Interviewer: An arginine juts from a helix of the target, a plasmid stabilization protein from Pseudomonadota, toward an 84-residue minibinder.

The target sequence is: MPQVRFSKRALLDLKRLREFLRPKNQAAARRATVAIIRSIQVLSQHPGIGRPIQNMSDGYYELLISFGNTGYIARYRHNKDEVTILSVRHQKETQQ

The starting binder is: MKFIDYLVEYFKKNGLELMAAKAEQFKARGFPGEELASDALSFEAFKEIYEKVAGKTDDENIKNNMIVFKWLAEDALEEYLEKQ

Structure prediction before any mutation:
């Protein structure tokens, strides 16, 4: 069963997302954090549920995380015994 | 209910079984939980407490997981206090 790890970038992304939502709705921010972490932990047993990222090397995937009428996107790398979360963003964020 | 018991159940009800197992380790060692979840607690102080339970670590991945655990514990404490 692969171990799930957070990169430094992914940790900073989670902090940013949490800090964005907390002043607007503290309870929703707590639920969003749970939804993200719960979805990411599923990858420890089912690392292949994400979709391959186009134009990237094999082993790179995106996981769509539903939250209400919107969601988050986690990008991750999967190698044999490791899943590394590379970034997390809200699906409405312009990310590149 | 004591906060440490609430924290274990918070993780379980939210499907966060690995976090629940860690919280049970804190409970077994007699930690009350409120110290872990305090937003006044520096990362360095939290790391010292965490290492008393989990053992010393220099692994960057383990440090990042500790930070996520702390954020979730802080959120659980907020919810717990709202219900008091």
């Amino acid at each position: 069963m692969p171990q799930v790890r957070f990169s430094k970038r992914a940790l900073l992304d989670l902090k940013r997302l949490r800090e964005f939502l907390r002043p607007k709705n503290q309870a929703a921010a707590r639920r969003a954090t749970v939804a993200i972490i719960r979805s990411i932990q599923v990858l420890s047993q089912h690392p292949g549920i994400g979709r391959p990222i186009q134009n990237m090397s094999d082993g790179y995937y995106e996981l769509l995380i539903s939250f209400g009428n919107t969601g988050y996107i986690a990008r991750y790398r999967h190698n044999k015994d490791e899943v590394t979360i590379l970034s997390v963003r809200h699906q409405k964020e312009t990310q590149q | 209910m004591k906060f440490i018991d609430y924290l274990v159940e918070y993780f379980k009800k939210n499907g966060l079984e690995l976090m629940a197992a860690k919280a049970e380790q804190f409970k077994a060692r007699g930690f009350p939980g409120e110290e872990l979840a305090s937003d006044a607690l520096s990362f360095e102080a939290f790391k010292e407490i965490y290492e008393k339970v989990a053992g010393k670590t220099d692994d960057e991945n383990i440090k990042n997981n500790m930070i996520v655990f702390k954020w979730l514990a802080e959120d659980a404490l907020e919810e717990y206090l709202e219900k008091q």

What surrounds that arginine?

Designer: It is Arg30, and it forms a basic patch on the target with Arg18 and Arg22. Further along lie the target's nonpolar Leu11 and Ile37, and a strand bearing Arg5 and Phe6. The binder lays its fifth helix across them. All structures here, and the effect of every substitution, come from computational prediction rather than measurement.

Interviewer: The first round is Leu16Ser, in a binder loop where leucine rests against the target's Ile37 and Arg38. What happens?

Designer: It is predicted to diminish binding, so the start remains the current lead. Serine meets the target's Gln41 instead, and is probably too small and polar to cover Ile37.

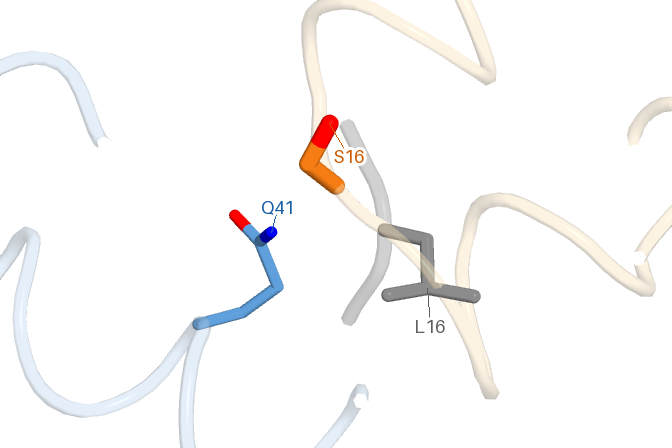
Leu16Ser near target Gln41, with the old binder laid onto the new pose, the old side chain gray, the new one orange and target residues blue. These views use one predicted model apiece and draw its polar contacts as dashes; the text follows the consensus of the predictions, so the two can differ.

Interviewer: What about Leu16Glu at that same spot, with Asn61Glu, where the fifth helix touches the target's Arg5?

Designer: The pair is strongly disfavored by the calculation. No reliable pose emerges, so the new contacts are unknown. A charge beside the target's Ile37 may be costly, but either substitution could be responsible.

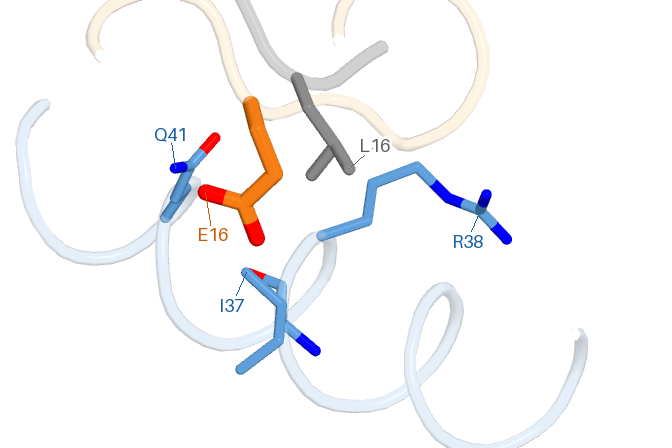
Leu16Glu, with the variant laid onto the earlier design's pose, beside target Ile37, Arg38 and Gln41.

Interviewer: Asn65Arg comes with Trp71Met, both on the fifth helix. The asparagine grazes the target's Val4 and Phe6, while the tryptophan covers its Leu11, Leu14, Lys15 and Arg18.

Designer: Together they are predicted to boost binding, and both enter the current lead. Arginine just brushes the target's Gln3, and methionine lies against its Arg18. A flexible side chain may fit more easily than the rigid ring, but these contacts neither explain the gain nor assign the credit.

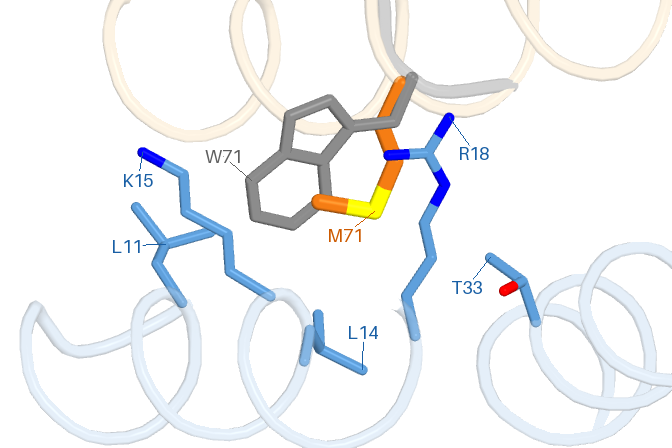
Trp71Met with target Leu11, Leu14, Lys15, Arg18 and Thr33.

Interviewer: And Val68Gly, where valine sits between the target's Phe6 and Ile37?

Designer: That variant is expected to be a weaker binder. Glycine hardly reaches Ile37, so it probably leaves a gap in the nonpolar packing, and it may loosen the helix.

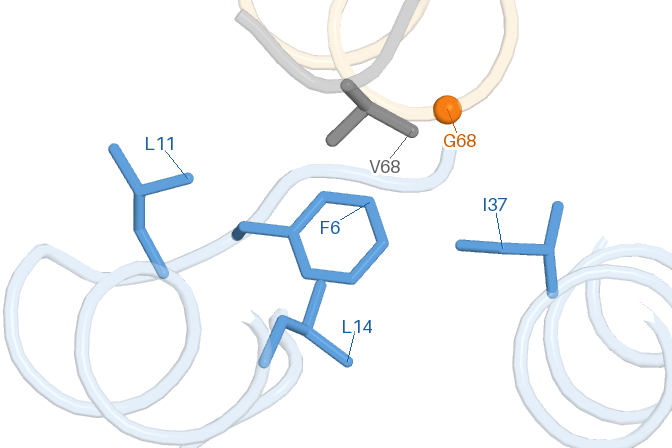
Val68Gly among target Phe6, Leu11, Leu14 and Ile37.

Interviewer: On the same helix, Ile67Tyr is paired with Asp75Glu. Isoleucine touches the target's Leu11; aspartate forms salt bridges with its Arg18 and Arg22 and leans on Arg30.

Designer: This is predicted to be very damaging. Tyrosine stays on Leu11. Glutamate keeps Arg18 and Arg30 and hydrogen-bonds to the target's Thr33, but loses Arg22. The longer acid may misplace the charge, though tyrosine could also contribute.

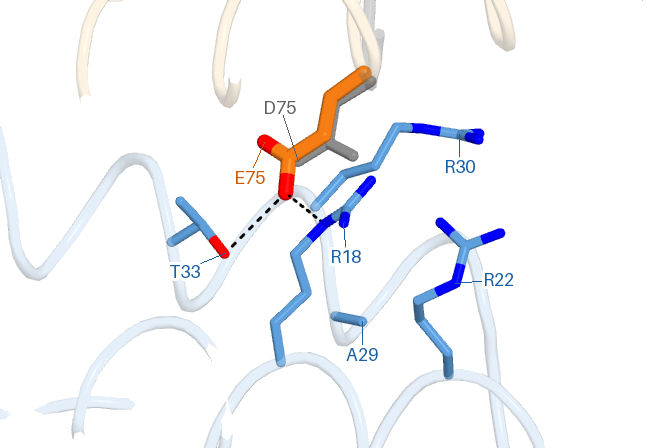
Asp75Glu with target Arg18, Arg22, Arg30 and Thr33.

Interviewer: Starting from those same contacts, what if Ile67Asp accompanies Asp75Glu?

Designer: Again, a much weaker binder is expected. The new aspartate puts a charge against the target's Leu11, and glutamate once more misses its Arg22. Suspicion falls on the shared substitution, although neither round isolates it.

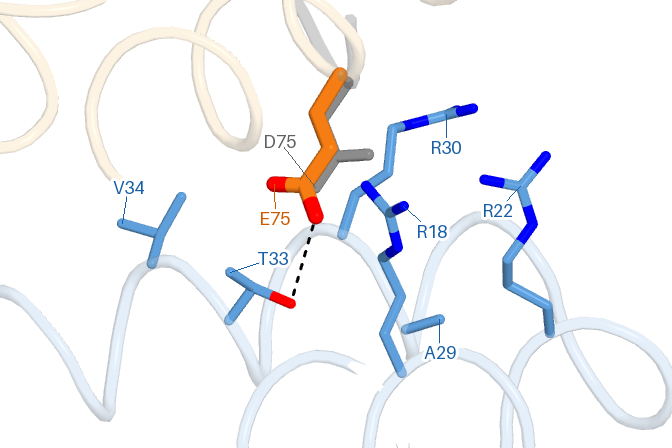
Asp75Glu beside target Arg18, Arg22, Arg30, Thr33 and Val34.

Interviewer: How does Leu72Phe fare? That leucine reaches from the fifth helix to the target's Ile37.

Designer: It is predicted to diminish binding sharply. The ring touches the target's Thr33, Val34 and Ile37, but binder Val68 loses Ile37 and binder Leu16 loses the target's Arg38. The added bulk seems to disturb its neighbours' packing.

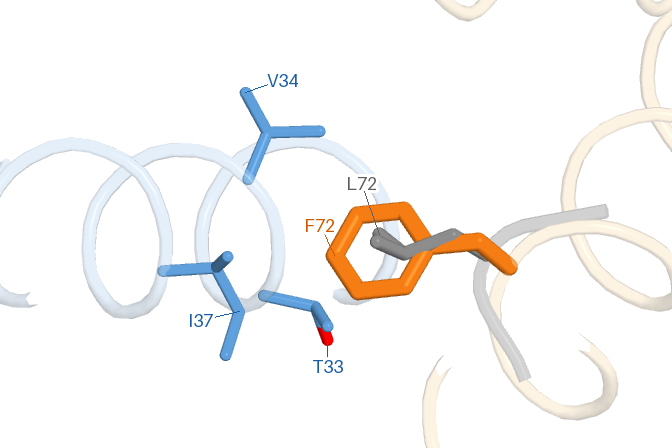
Leu72Phe with target Thr33, Val34 and Ile37.

Interviewer: In Asn64Gly, also on that helix, the asparagine hydrogen-bonds to the backbone of the target's Phe6 and touches its Leu11. What follows?

Designer: The substitution is favored by the calculation and joins the current lead. Glycine only skims those residues, so the contacts don't explain the gain. Perhaps space is tight, and the helix settles better without a side chain here.

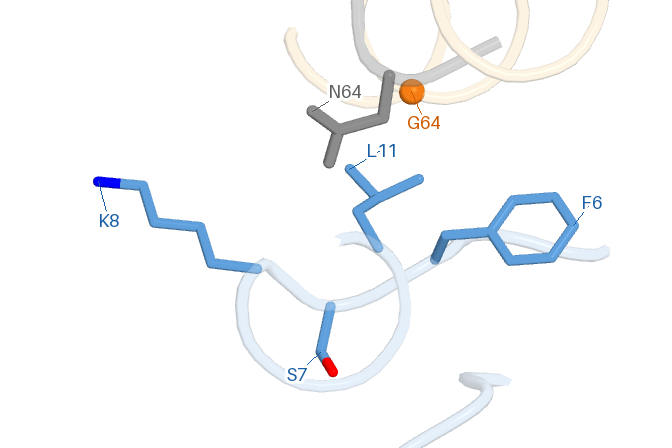
Asn64Gly near target Phe6, Ser7, Lys8 and Leu11.

Interviewer: Gly64Tyr replaces that lightly touching glycine, together with Glu79Gln, further along the helix at the fringe of the target's Arg30.

Designer: The combination is predicted to be very harmful. Tyrosine presses on the target's Phe6, Lys8 and Leu11, while glutamine stays peripheral. Binder Tyr10, Asn61 and Met71 lose contacts, suggesting that the ring wedges the partners apart, though the lost charge could matter too.

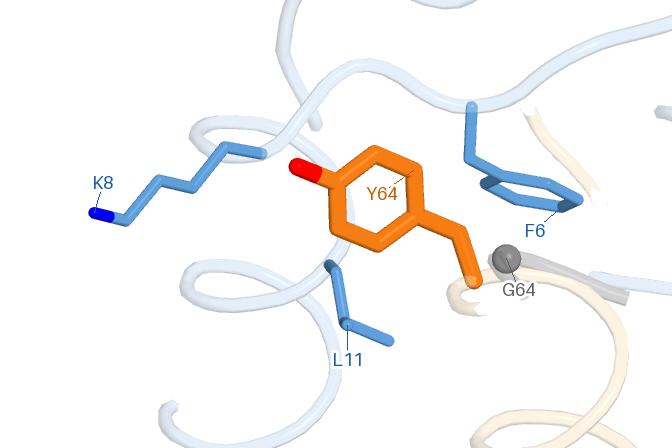
Gly64Tyr with target Phe6, Lys8 and Leu11.

Interviewer: What of Asp75Thr with Glu78Arg? The aspartate pairs with the target's Arg18 and Arg22; the glutamate, a turn away, pairs with its Arg22 and Arg30 and hydrogen-bonds to Gln26.

Designer: The calculation heavily disfavors them. Threonine merely rests on Arg30, and the new arginine comes close to Arg22. Lost salt bridges and repulsion between like charges are the likely causes.

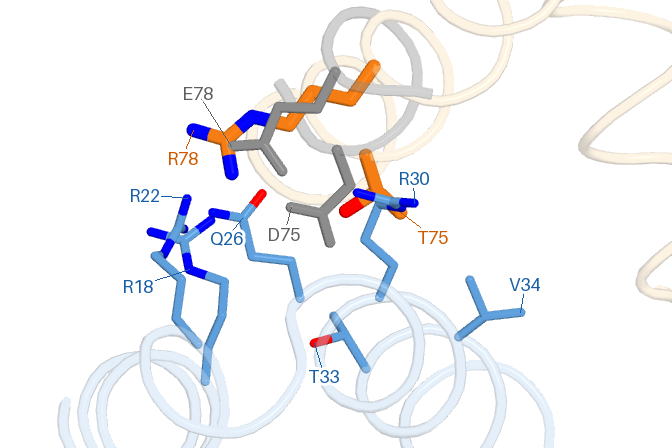
Glu78Arg and Asp75Thr facing target Arg18, Arg22, Gln26 and Arg30.

Interviewer: Asp58Ser changes a binder loop residue with no lasting target contact. Does it matter?

Designer: It is predicted to be advantageous, and it is carried forward. Serine hydrogen-bonds to the target's Arg5, so its small hydroxyl may suit the loop's approach better than aspartate does, despite giving up a complementary charge.

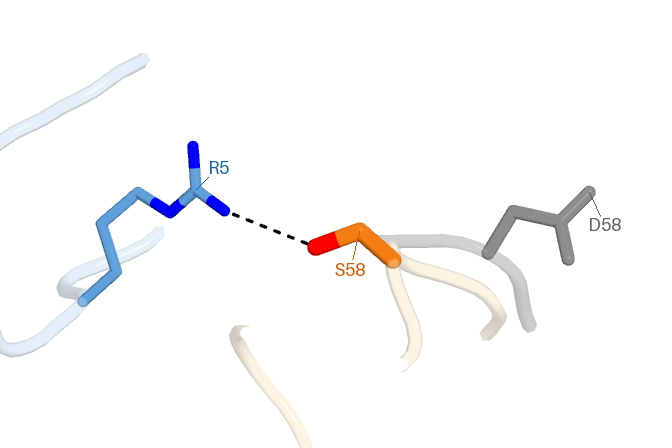
Asp58Ser near target Arg5, with the old binder laid onto the new pose.

Interviewer: And Ala54Ile, on the binder's fourth helix, likewise without a steady partner?

Designer: A weaker binder is expected. Isoleucine finds no partner either, and binder Arg65 loses a hydrogen bond that it makes in the current lead to the backbone of the target's Val4. Any effect is presumably indirect.

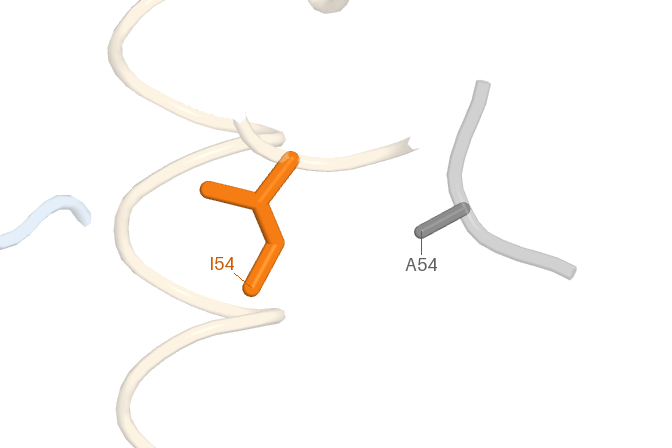
Ala54Ile, with the old binder laid onto the new pose and no target residue close enough to draw.

Interviewer: Glu82Trp sits near the end of the fifth helix, where glutamate forms a salt bridge with the target's Arg30.

Designer: That is predicted to be highly damaging. Tryptophan makes no stable contact, so apparently nothing compensates for the missing charge pair.

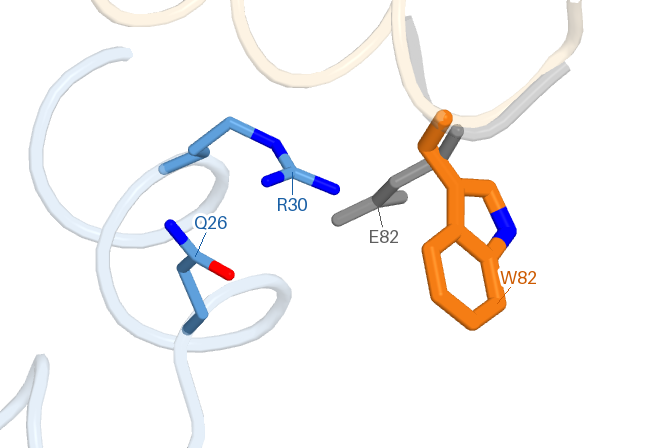
Glu82Trp with target Gln26 and Arg30.

Interviewer: What does Leu16Gln do to the loop lying on the target's Ile37 and Arg38?

Designer: It is predicted to be harmful. Glutamine only brushes those residues and the target's Gln41, and binder Leu72 slips off Ile37. Taken with serine, this suggests the position needs nonpolar character as well as size.

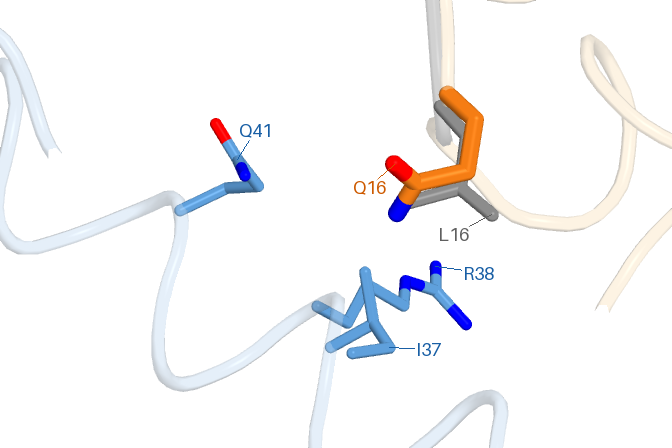
Leu16Gln beside target Ile37, Arg38 and Gln41.

Interviewer: And Glu82His, replacing the glutamate paired with the target's Arg30?

Designer: This variant is expected to be a far weaker binder. Histidine just grazes the target's Gln26. Since it and tryptophan differ so much in size, the lost negative charge is the likelier explanation for both.

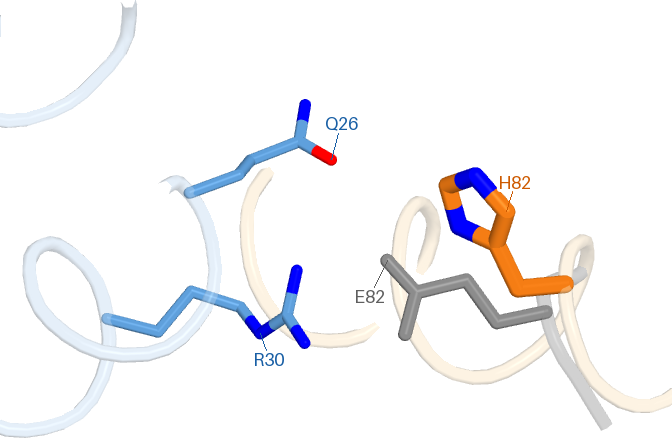
Glu82His with target Gln26 and Arg30.

Interviewer: How about Asn61Asp, where asparagine lies against the target's Arg5?

Designer: It is predicted to be tolerated, with essentially no change, and the current lead keeps asparagine. Aspartate retains the contact and adds a salt bridge to Arg5. The cost of stripping water from the charges may cancel the attraction.

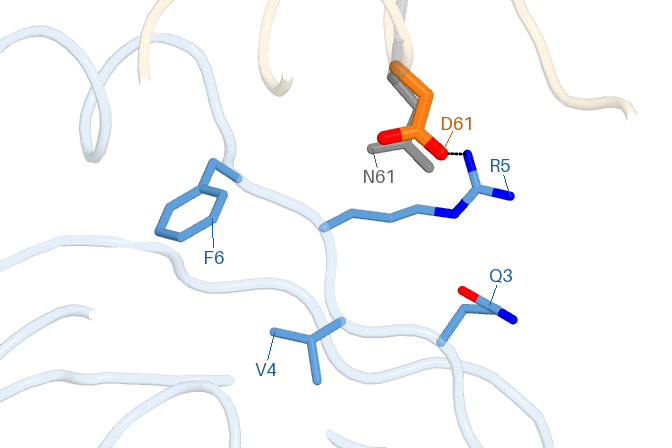
Asn61Asp alongside target Gln3, Val4, Arg5 and Phe6.

Interviewer: Glu78Met comes with Glu79Pro. The first glutamate engages the target's Arg22, Gln26 and Arg30, while the second scarcely reaches Arg30.

Designer: These are predicted to diminish binding greatly. Methionine makes only glancing contact with Arg30, proline rests against it, and binder Asp75 loses its bridge to Arg22. Removing the acids and distorting the helix with proline could both contribute.

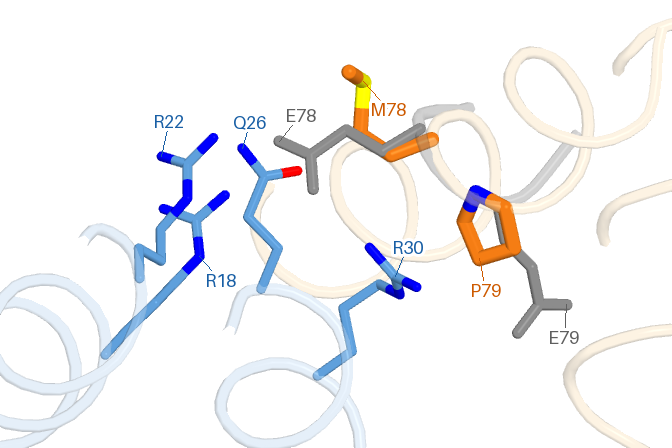
Glu78Met and Glu79Pro with target Arg18, Arg22, Gln26 and Arg30.

Interviewer: What about Ala45Ile, at a fourth-helix position with no consistent target contact?

Designer: The calculation disfavors it. Isoleucine also stays clear of the target, so direct contacts offer no explanation. The larger side chain might strain the binder's own fold.

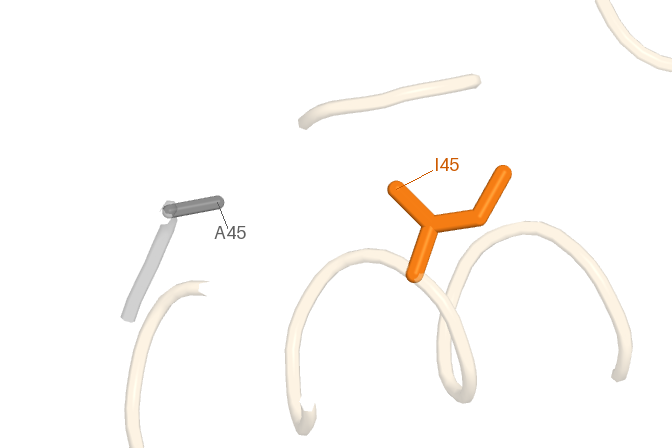
Ala45Ile, with no target residue near enough to draw.

Interviewer: And Gly64Phe, where glycine now just skims the target's Leu11?

Designer: It is predicted to be severely damaging. The ring contacts the target's Phe6, Ser7, Lys8 and Leu11, while binder Arg65 loses its bond to the target's Val4. Here an aromatic substitution acts alone, supporting the idea that this spot has little room.

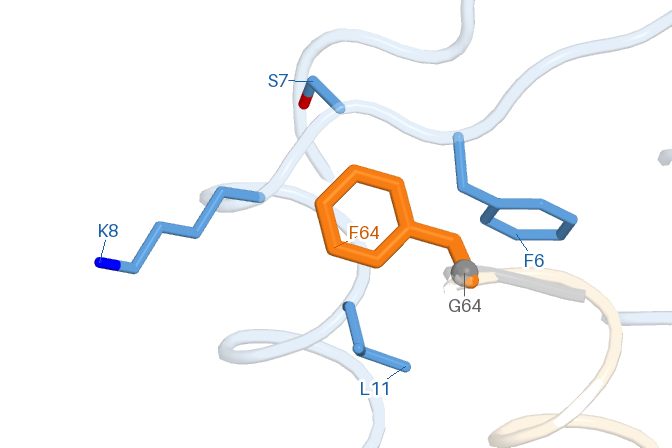
Gly64Phe against target Phe6, Ser7, Lys8 and Leu11.

Interviewer: Which design ranks highest overall?

Designer: The one carrying Asp58Ser, Asn64Gly, Asn65Arg and Trp71Met. It has a confidently modelled interface and is expected to be a much stronger binder than the start.

Its sequence is: MKFIDYLVEYFKKNGLELMAAKAEQFKARGFPGEELASDALSFEAFKEIYEKVAGKTSDENIKGRMIVFKMLAEDALEEYLEKQ

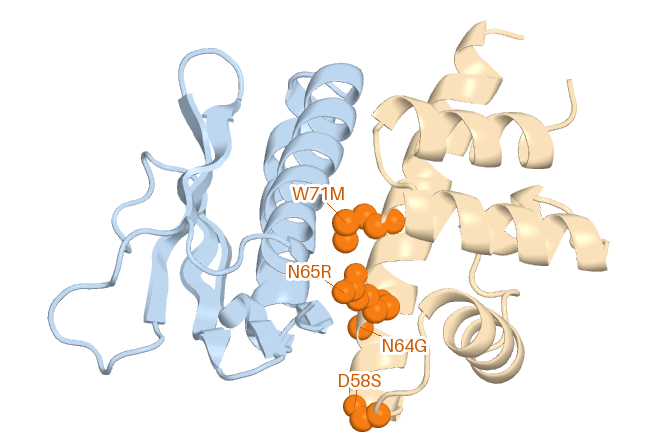
The final complex, with the target pale blue, the binder pale orange and side chains that differ from the start as orange spheres.

Interviewer: So what does this target want from a binder?

Designer: The predictions favor acids facing the target's Arg18, Arg22 and Arg30, supplied by binder Glu74, Asp75, Glu78 and Glu82. The evidence is cleanest for Glu82, since Asp75 and Glu78 change only alongside other residues and Glu74 is never varied.

They also favor moderately sized nonpolar side chains around the target's Ile37, namely binder Leu16, Val68 and Leu72. In the best design, binder Ile67 covers the target's Leu11, and binder Met71 spans the target's Leu14, Lys15, Arg18 and Thr33. Near the target's strand, small residues are preferred at binder positions 58 and 64: serine to hydrogen-bond with Arg5, and glycine where space seems scarce. Binder Arg65 bonds to that strand's backbone, though its predicted benefit cannot be separated from Met71's.

On the binder, the calculations advise against aromatic rings at 64 or 72, polar residues at 16, glycine at 68, isoleucine in place of the alanines at 45 and 54, and giving up the acids that pair with the target's arginine patch.